# Tuning a nanobody against ribosomal protein uL24

The target was bacterial uL24, a protein of the large ribosomal subunit: MSNFEKNAKHPVLGSKIRKGDKVYVITGKDKGKTGSVLRVYGKTGRVLIQGINLVKKHVKPGKVSKEGGIINVEKSIAISNVMLFNDKLDRPVRLGFKLVDAKKYRLIRKNGEVLEK

The starting binder was a 124-residue nanobody: EVQLVESGGGVVQPGRSLRLSCAASGFTLSDYVMHWVRQAPGKGLEWIGNISGDGGTTYNPSLKSLVTISRDDSTNTLYLQMNSLRAEDTAIYYCARVDHPDDDDDDDDYSFSWGKGTLVTVSS

Backbone model:
């Protein structure tokens, strides 16, 4: 990806965060927590993270309960509120892209390390 | 087919401990957030807690000191350890798999896969 694409007004199209990444929450009620990305919602620029942004969900009466009830489930947060957490450095890192033989790879911006994924 | 089968319920005296199991088939437990939920007689569902794919747990604050959720990935089995059982812990206990929405629109379209439940009776 070229440098001008990093400045595009559509950040969700250039998102560097992928399903399965370990991420660190940088703001909001879950600031400082980490979790694995369950899903990236590219159209809205949001991300669903295990154990993050737990909200109460009403389970309708039916299958298991005639009265229903409330359970906690994850709700997405803005992808701009997270950073990739790098286990080797034990810290959140900012990402860039590098093209190698027309394939786009993620890299850690500070040290240039290319991520295989 | 996704299947969840709870076991380990039964009659137990107050003050004792009990471990429930939830055997999962048709999917890998660590790919989903798994929950334990219970329903006491005459009451609605009460959320006990969950375990995420990386092993992190979150509990209902009122139950936090009494329960531990764990998972054995080699047997694809979810556990609920309950300690210091009380009469009010009498309930049917369910495990559940949460499927988060495919699309992130304003429709929070969660779906749940439930086990059949296992009855725990705490009786003096």

Residues are numbered sequentially along each chain, not by an antibody scheme. All structures and binding outcomes here were computed, not measured.

The site lay across several target strands and their loops. On one side, the nanobody's framework residues V37, L45, W47 and W114 covered a nonpolar surface around target V59, V64 and I71. On the other, the aspartate-rich CDR3 loop reached target R39, Y41, R46 and L48, then returned past K57 and V73. CDR1 touched target L38 and E74, while CDR2 sat beside target Q50.

## Trial 1: S52->A

When S52->A was modeled, the complex was about as stable as before. Serine and alanine both rested against target Q50, suggesting that this CDR2 position had little use for a hydroxyl. The starting design remained the current lead.

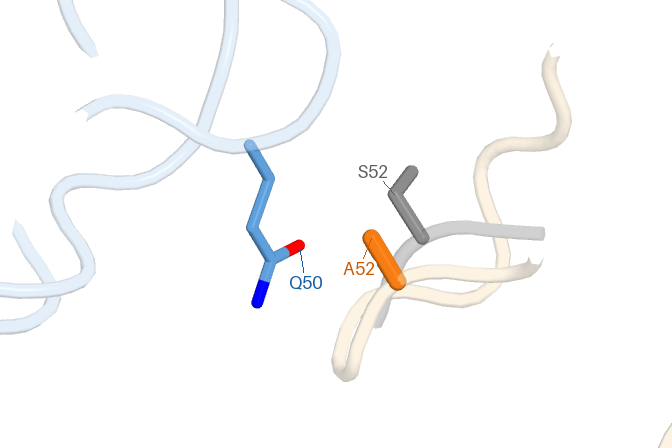
S52->A beside target Q50, with the old side chain in gray, the new one in orange and the target in blue. Throughout, dashed lines are the polar contacts of just the one model drawn; the text follows the consensus of the predictions, so the two can differ.

## Trial 2: F112->I

The F112->I mutant was predicted to be affinity-neutral. In CDR3, phenylalanine had spanned target V59, I71 and V73, whereas the smaller isoleucine kept only I71. Binder D108 also lost its backbone hydrogen bond to target K57. A nonpolar contact with I71 may have been enough here, but the mutation was not kept.

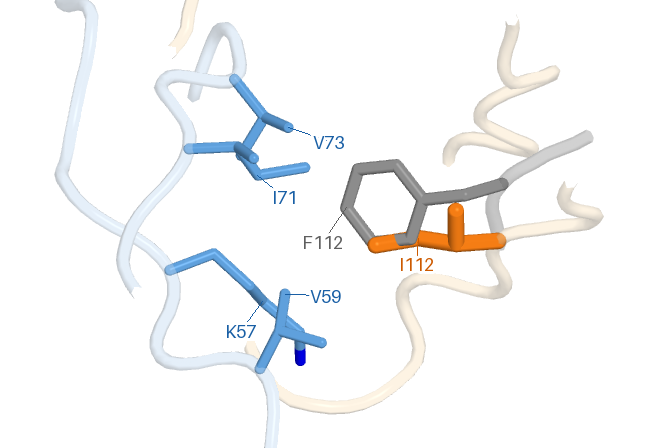
F112->I with target K57, V59, I71 and V73.

## Trial 3: V33->K

Bearing V33->K, the nanobody was predicted to bind less strongly. The CDR1 valine had packed against target L38 and E74. The mutant could not be placed reliably on the target, so its contacts are unknown. Lysine can pair with glutamate, but a long, charged side chain may have been a poor substitute for compact valine beside a leucine. Valine stayed.

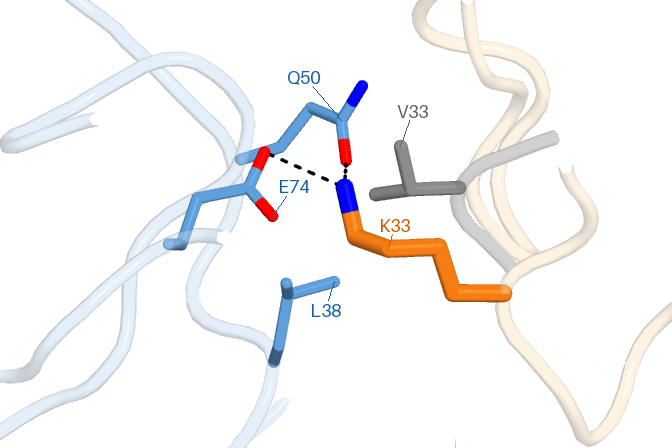
V33->K with target L38, Q50 and E74.

## Trial 4: N50->G + P101->E

When N50->G + P101->E was modeled, the complex was greatly destabilized. Binder N50 in CDR2 had only grazed target L54 and E74, while the backbone of P101 in CDR3 had hydrogen-bonded to target R39 and Y41.

No dependable binding geometry emerged for the mutant. Adding glycine and removing proline both loosen a backbone, which might have disturbed the loops, but neither mutation was tested alone. Both were discarded.

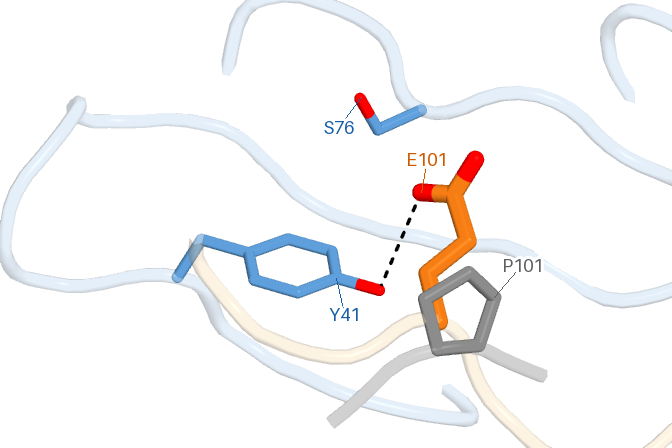
P101->E with target Y41 and S76.

## Trial 5: D54->N

The prediction classed D54->N as affinity-neutral. The CDR2 aspartate had lightly brushed target S36 and Q50, and the uncharged asparagine formed a hydrogen bond to S36. Over in CDR3, the backbone bond to target K57 passed from binder D108 to D107. The new bond to S36 brought no evident advantage, and the current lead stood.

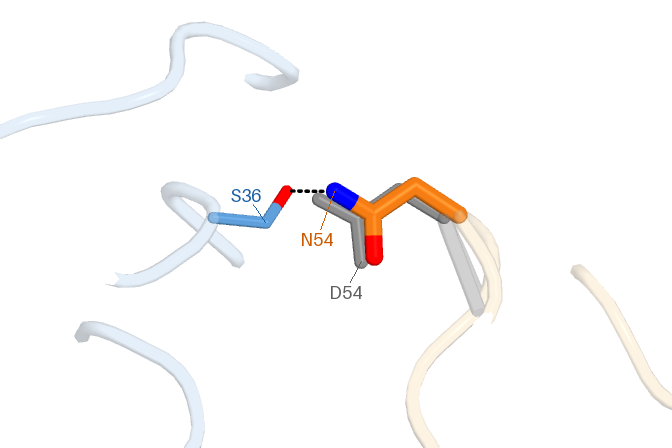
D54->N beside target S36, with the old binder laid onto the new pose.

## Trial 6: H100->F

With H100->F, the nanobody was predicted to bind more strongly. The CDR3 histidine had packed against target L48 and E74 and hydrogen-bonded to E74. Phenylalanine gave up that bond but kept the packing, reached target L38 and made a backbone hydrogen bond to target R39. Elsewhere, binder F112 lost touch with target V59.

A larger, nonpolar ring plausibly suited the leucines well enough to outweigh the lost polar bond. This design became the current lead, with some contacts in CDR2 and CDR3 also rearranged.

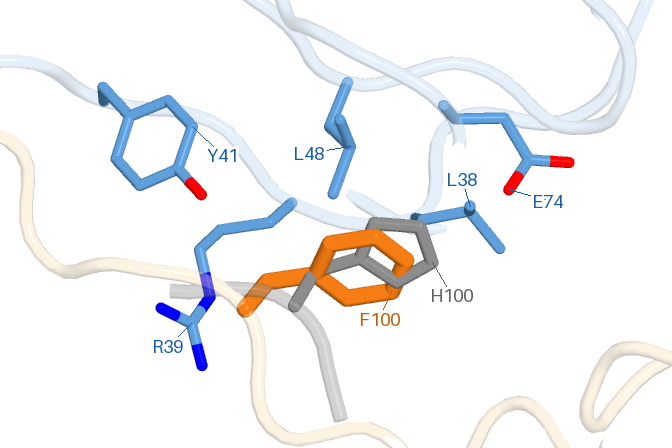
H100->F with target L38, R39, Y41, L48 and E74.

## Trial 7: T58->N

Modeling T58->N left the stability of the complex essentially unchanged. In the current lead, this CDR2 threonine hydrogen-bonded to target Q50 and lay against G51. Asparagine leaned on target L54 instead, apparently an even trade. Threonine was retained.

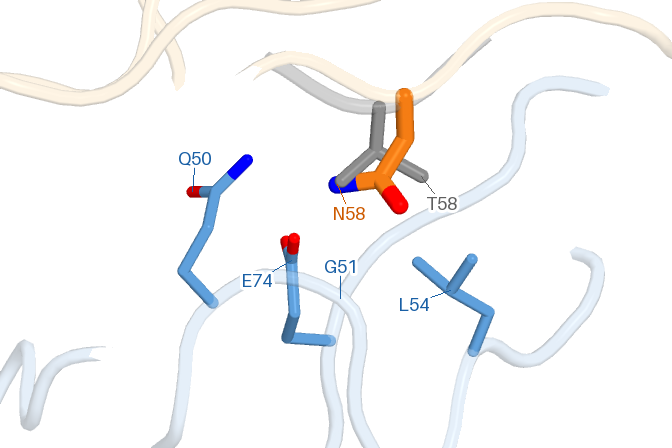
T58->N with target Q50, G51, L54 and E74.

## Trial 8: D102->P

D102->P came out as neutral for predicted affinity. The CDR3 aspartate had made only glancing contact with target R39 and Y41 in the current lead. With proline, the backbone here hydrogen-bonded to R39, and binder D104 packed against target T44. However, binder F100 lost its own backbone bond to R39, so the changes may have cancelled out. The mutation was set aside.

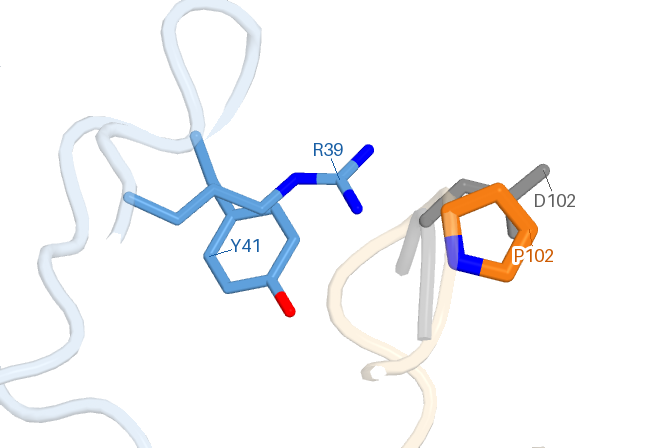
D102->P beside target R39 and Y41.

## Trial 9: D103->V + F112->L

Carrying D103->V + F112->L, the nanobody was expected to bind less strongly. Binder position 103 only skimmed target Y41, as either aspartate or valine. Further along CDR3, F112 had contacted target I71 and V73, while leucine contacted V59 and I71.

Losing V73 is a tempting explanation, but isoleucine had also lost it in trial 2 without penalty. The contacts did not reveal which mutation was responsible, and neither was kept.

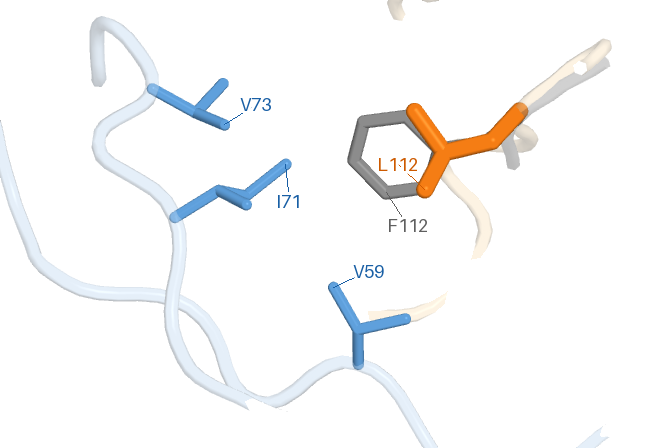
F112->L with target V59, I71 and V73.

## Trial 10: D103->P

When D103->P was modeled, the complex was neither stabilized nor destabilized. Proline settled against target Y41, which the aspartate had scarcely reached. Nearby, binder F100 lost its packing on target L38, and both F100 and P101 lost backbone bonds to target R39. The local gain seemed to be offset along the loop, so the current lead was unchanged.

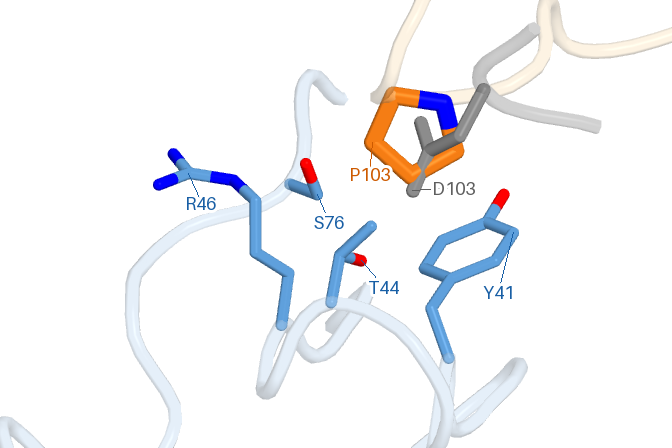
D103->P with target Y41, T44, R46 and S76.

## Trial 11: N50->H

The computed classification for N50->H was affinity-neutral. In the current lead, binder N50 hydrogen-bonded to target Q50 and E74. Histidine kept the bond to E74 and packed against it as well.

Binder D104 gained a hydrogen bond to target T44, but binder T58 and F112 lost packing on target G51 and V73, respectively, and binder Y94 lost its bond to the backbone of target V64. With no net benefit from this reshuffle, asparagine stayed.

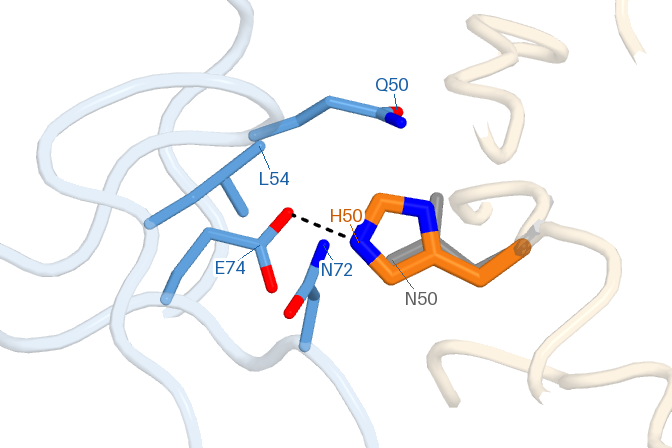
N50->H with target Q50, L54, N72 and E74.

## Trial 12: N50->Q

Bearing N50->Q, the nanobody was predicted to bind more weakly. Glutamine kept the hydrogen bond to target E74 and packed on L54, but no longer bonded to target Q50. Binder G56 and T58 also lost their bonds to that residue, and binder D54 lost its bond to target S36.

There were gains: binder G53 made a backbone bond to target Q50, while binder H35 and F112 met target I71 and V59, respectively. The longer amide may have disrupted CDR2's polar network more than these could repay. It was not carried forward.

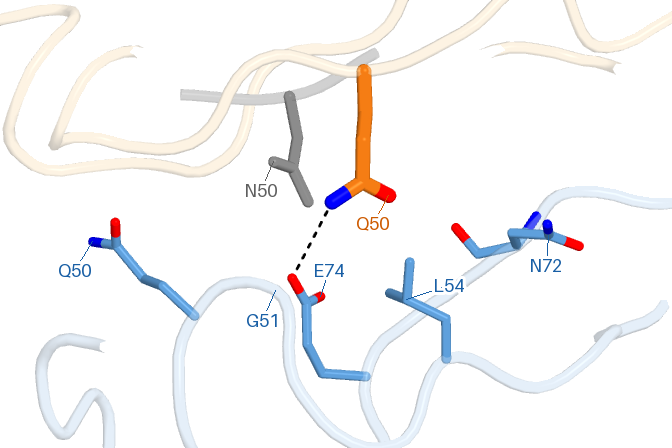
N50->Q with target Q50, G51, L54, N72 and E74.

## Trial 13: T58->F + Y110->F

Modeling T58->F + Y110->F destabilized the complex. At binder position 58, phenylalanine kept contact with target G51 and added L54, but lost the hydrogen bond to Q50. At 110, the ring still lay against target K57 and V73, but lacked the hydroxyl for bonding to the backbone of E74. Binder F100 gained target V73 while losing its bond to R39, and binder D107 bonded to target S76.

Each mutation removed a hydrogen-bonding hydroxyl, so either or both could have carried the cost. The pair was dropped.

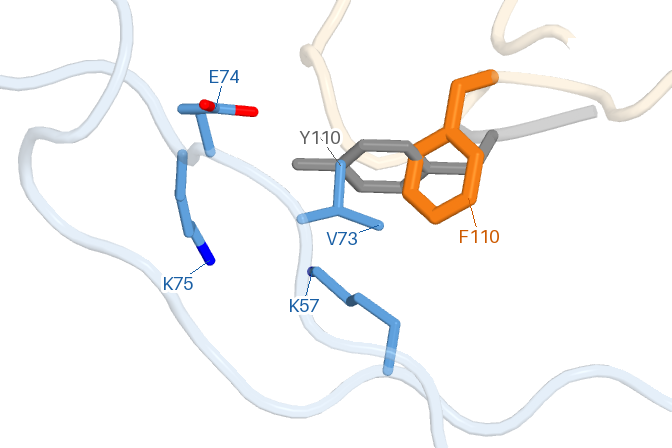
Y110->F with target K57, V73, E74 and K75.

## Trial 14: D104->P

The D104->P mutant was predicted to be affinity-enhancing. This CDR3 aspartate had formed a salt bridge with target R46 in the starting design, but had no consistent target contact in the current lead. Proline nestled against target Y41, T44 and R46, although binder T58 lost target G51 and binder F100 lost its backbone bond to target R39.

Proline packs well against aromatic rings and restricts the backbone, and both effects may have helped. Placement seemed to matter, since prolines at 102 and 103 had been neutral. D104->P joined H100->F in the current lead.

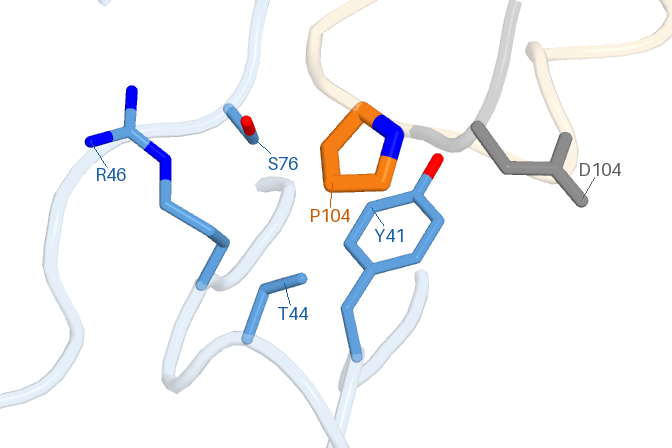
D104->P with target Y41, T44, R46 and S76, with the old binder laid onto the new pose.

## Trial 15: D108->R

With D108->R, the nanobody's predicted binding strength was about the same. The CDR3 aspartate had formed a salt bridge with target K57, which arginine hardly touched, while binder T58 regained target G51. Tolerance of a charge reversal suggested that the bridge contributed little, as is common for ion pairs exposed to water. Aspartate was retained.

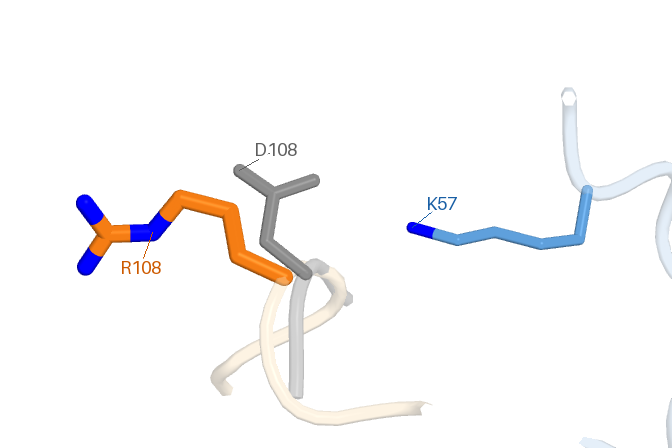
D108->R beside target K57.

## Trial 16: S52->G + D109->G

When S52->G + D109->G was modeled, the complex was stabilized. In CDR2, S52 had packed against target Q50, which glycine merely brushed. In CDR3, position 109 had no lasting target contact before or after.

The contacts did not explain the gain. Glycine might have let either loop adopt a more comfortable shape, or removing an aspartate might have eased repulsion within the acidic CDR3. Neither mutation could be credited alone, and both were carried forward.

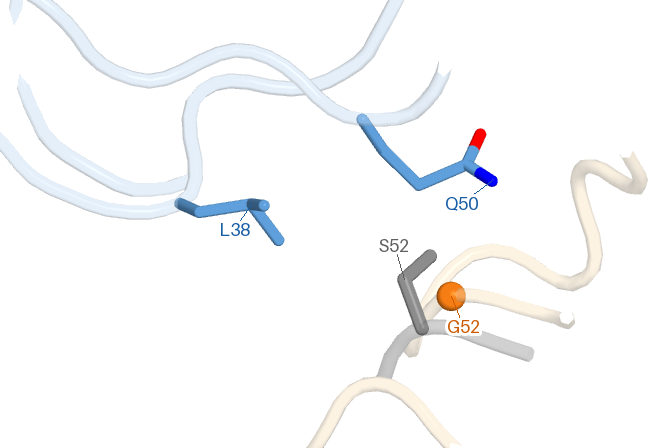
S52->G with target L38 and Q50.

## The final design

The best design combined S52->G + H100->F + D104->P + D109->G. It was predicted to bind far better than the start, with moderate confidence in the modeled interface.

Its sequence was: EVQLVESGGGVVQPGRSLRLSCAASGFTLSDYVMHWVRQAPGKGLEWIGNIGGDGGTTYNPSLKSLVTISRDDSTNTLYLQMNSLRAEDTAIYYCARVDFPDDPDDDDGYSFSWGKGTLVTVSS

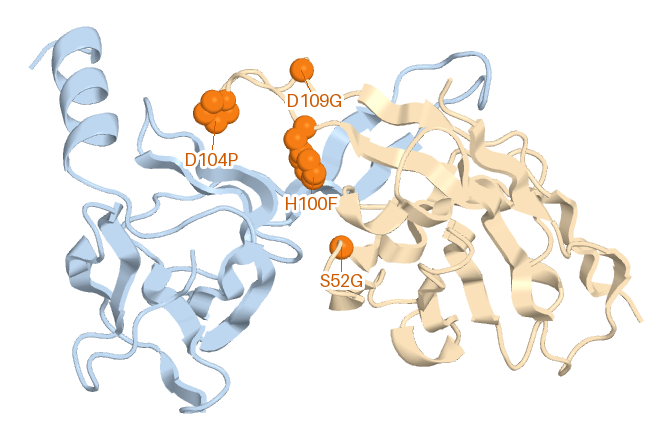
The whole final complex, with the target in pale blue, the binder in pale orange and side chains that differ from the start as orange spheres.

## What uL24 wants from a binder

The modeled interface rested on nonpolar packing. Binder V37, L45, W47, Y94 and W114 covered target V59, V64 and I71, though these framework positions were never varied. Beside them, binder position 112 accepted phenylalanine or isoleucine against target I71.

In CDR3, the predictions favored a nonpolar aromatic ring at 100, against target L38 and L48, and proline at 104, against target Y41, T44 and R46. They also favored glycines at binder 52 and 109 as a pair. At binder 50, asparagine or histidine suited the polar patch around target E74, while the negative charges at binder 54, 102, 103 and 108 each appeared dispensable.

The predictions argued against lysine in place of binder V33 and against glutamine at 50. They also disfavored D103->V + F112->L, T58->F + Y110->F and especially N50->G + P101->E. Until those pairs are separated, the cautious choice is to keep binder P101 beside target R39 and Y41, and the hydroxyl of binder Y110 within reach of the backbone of target E74.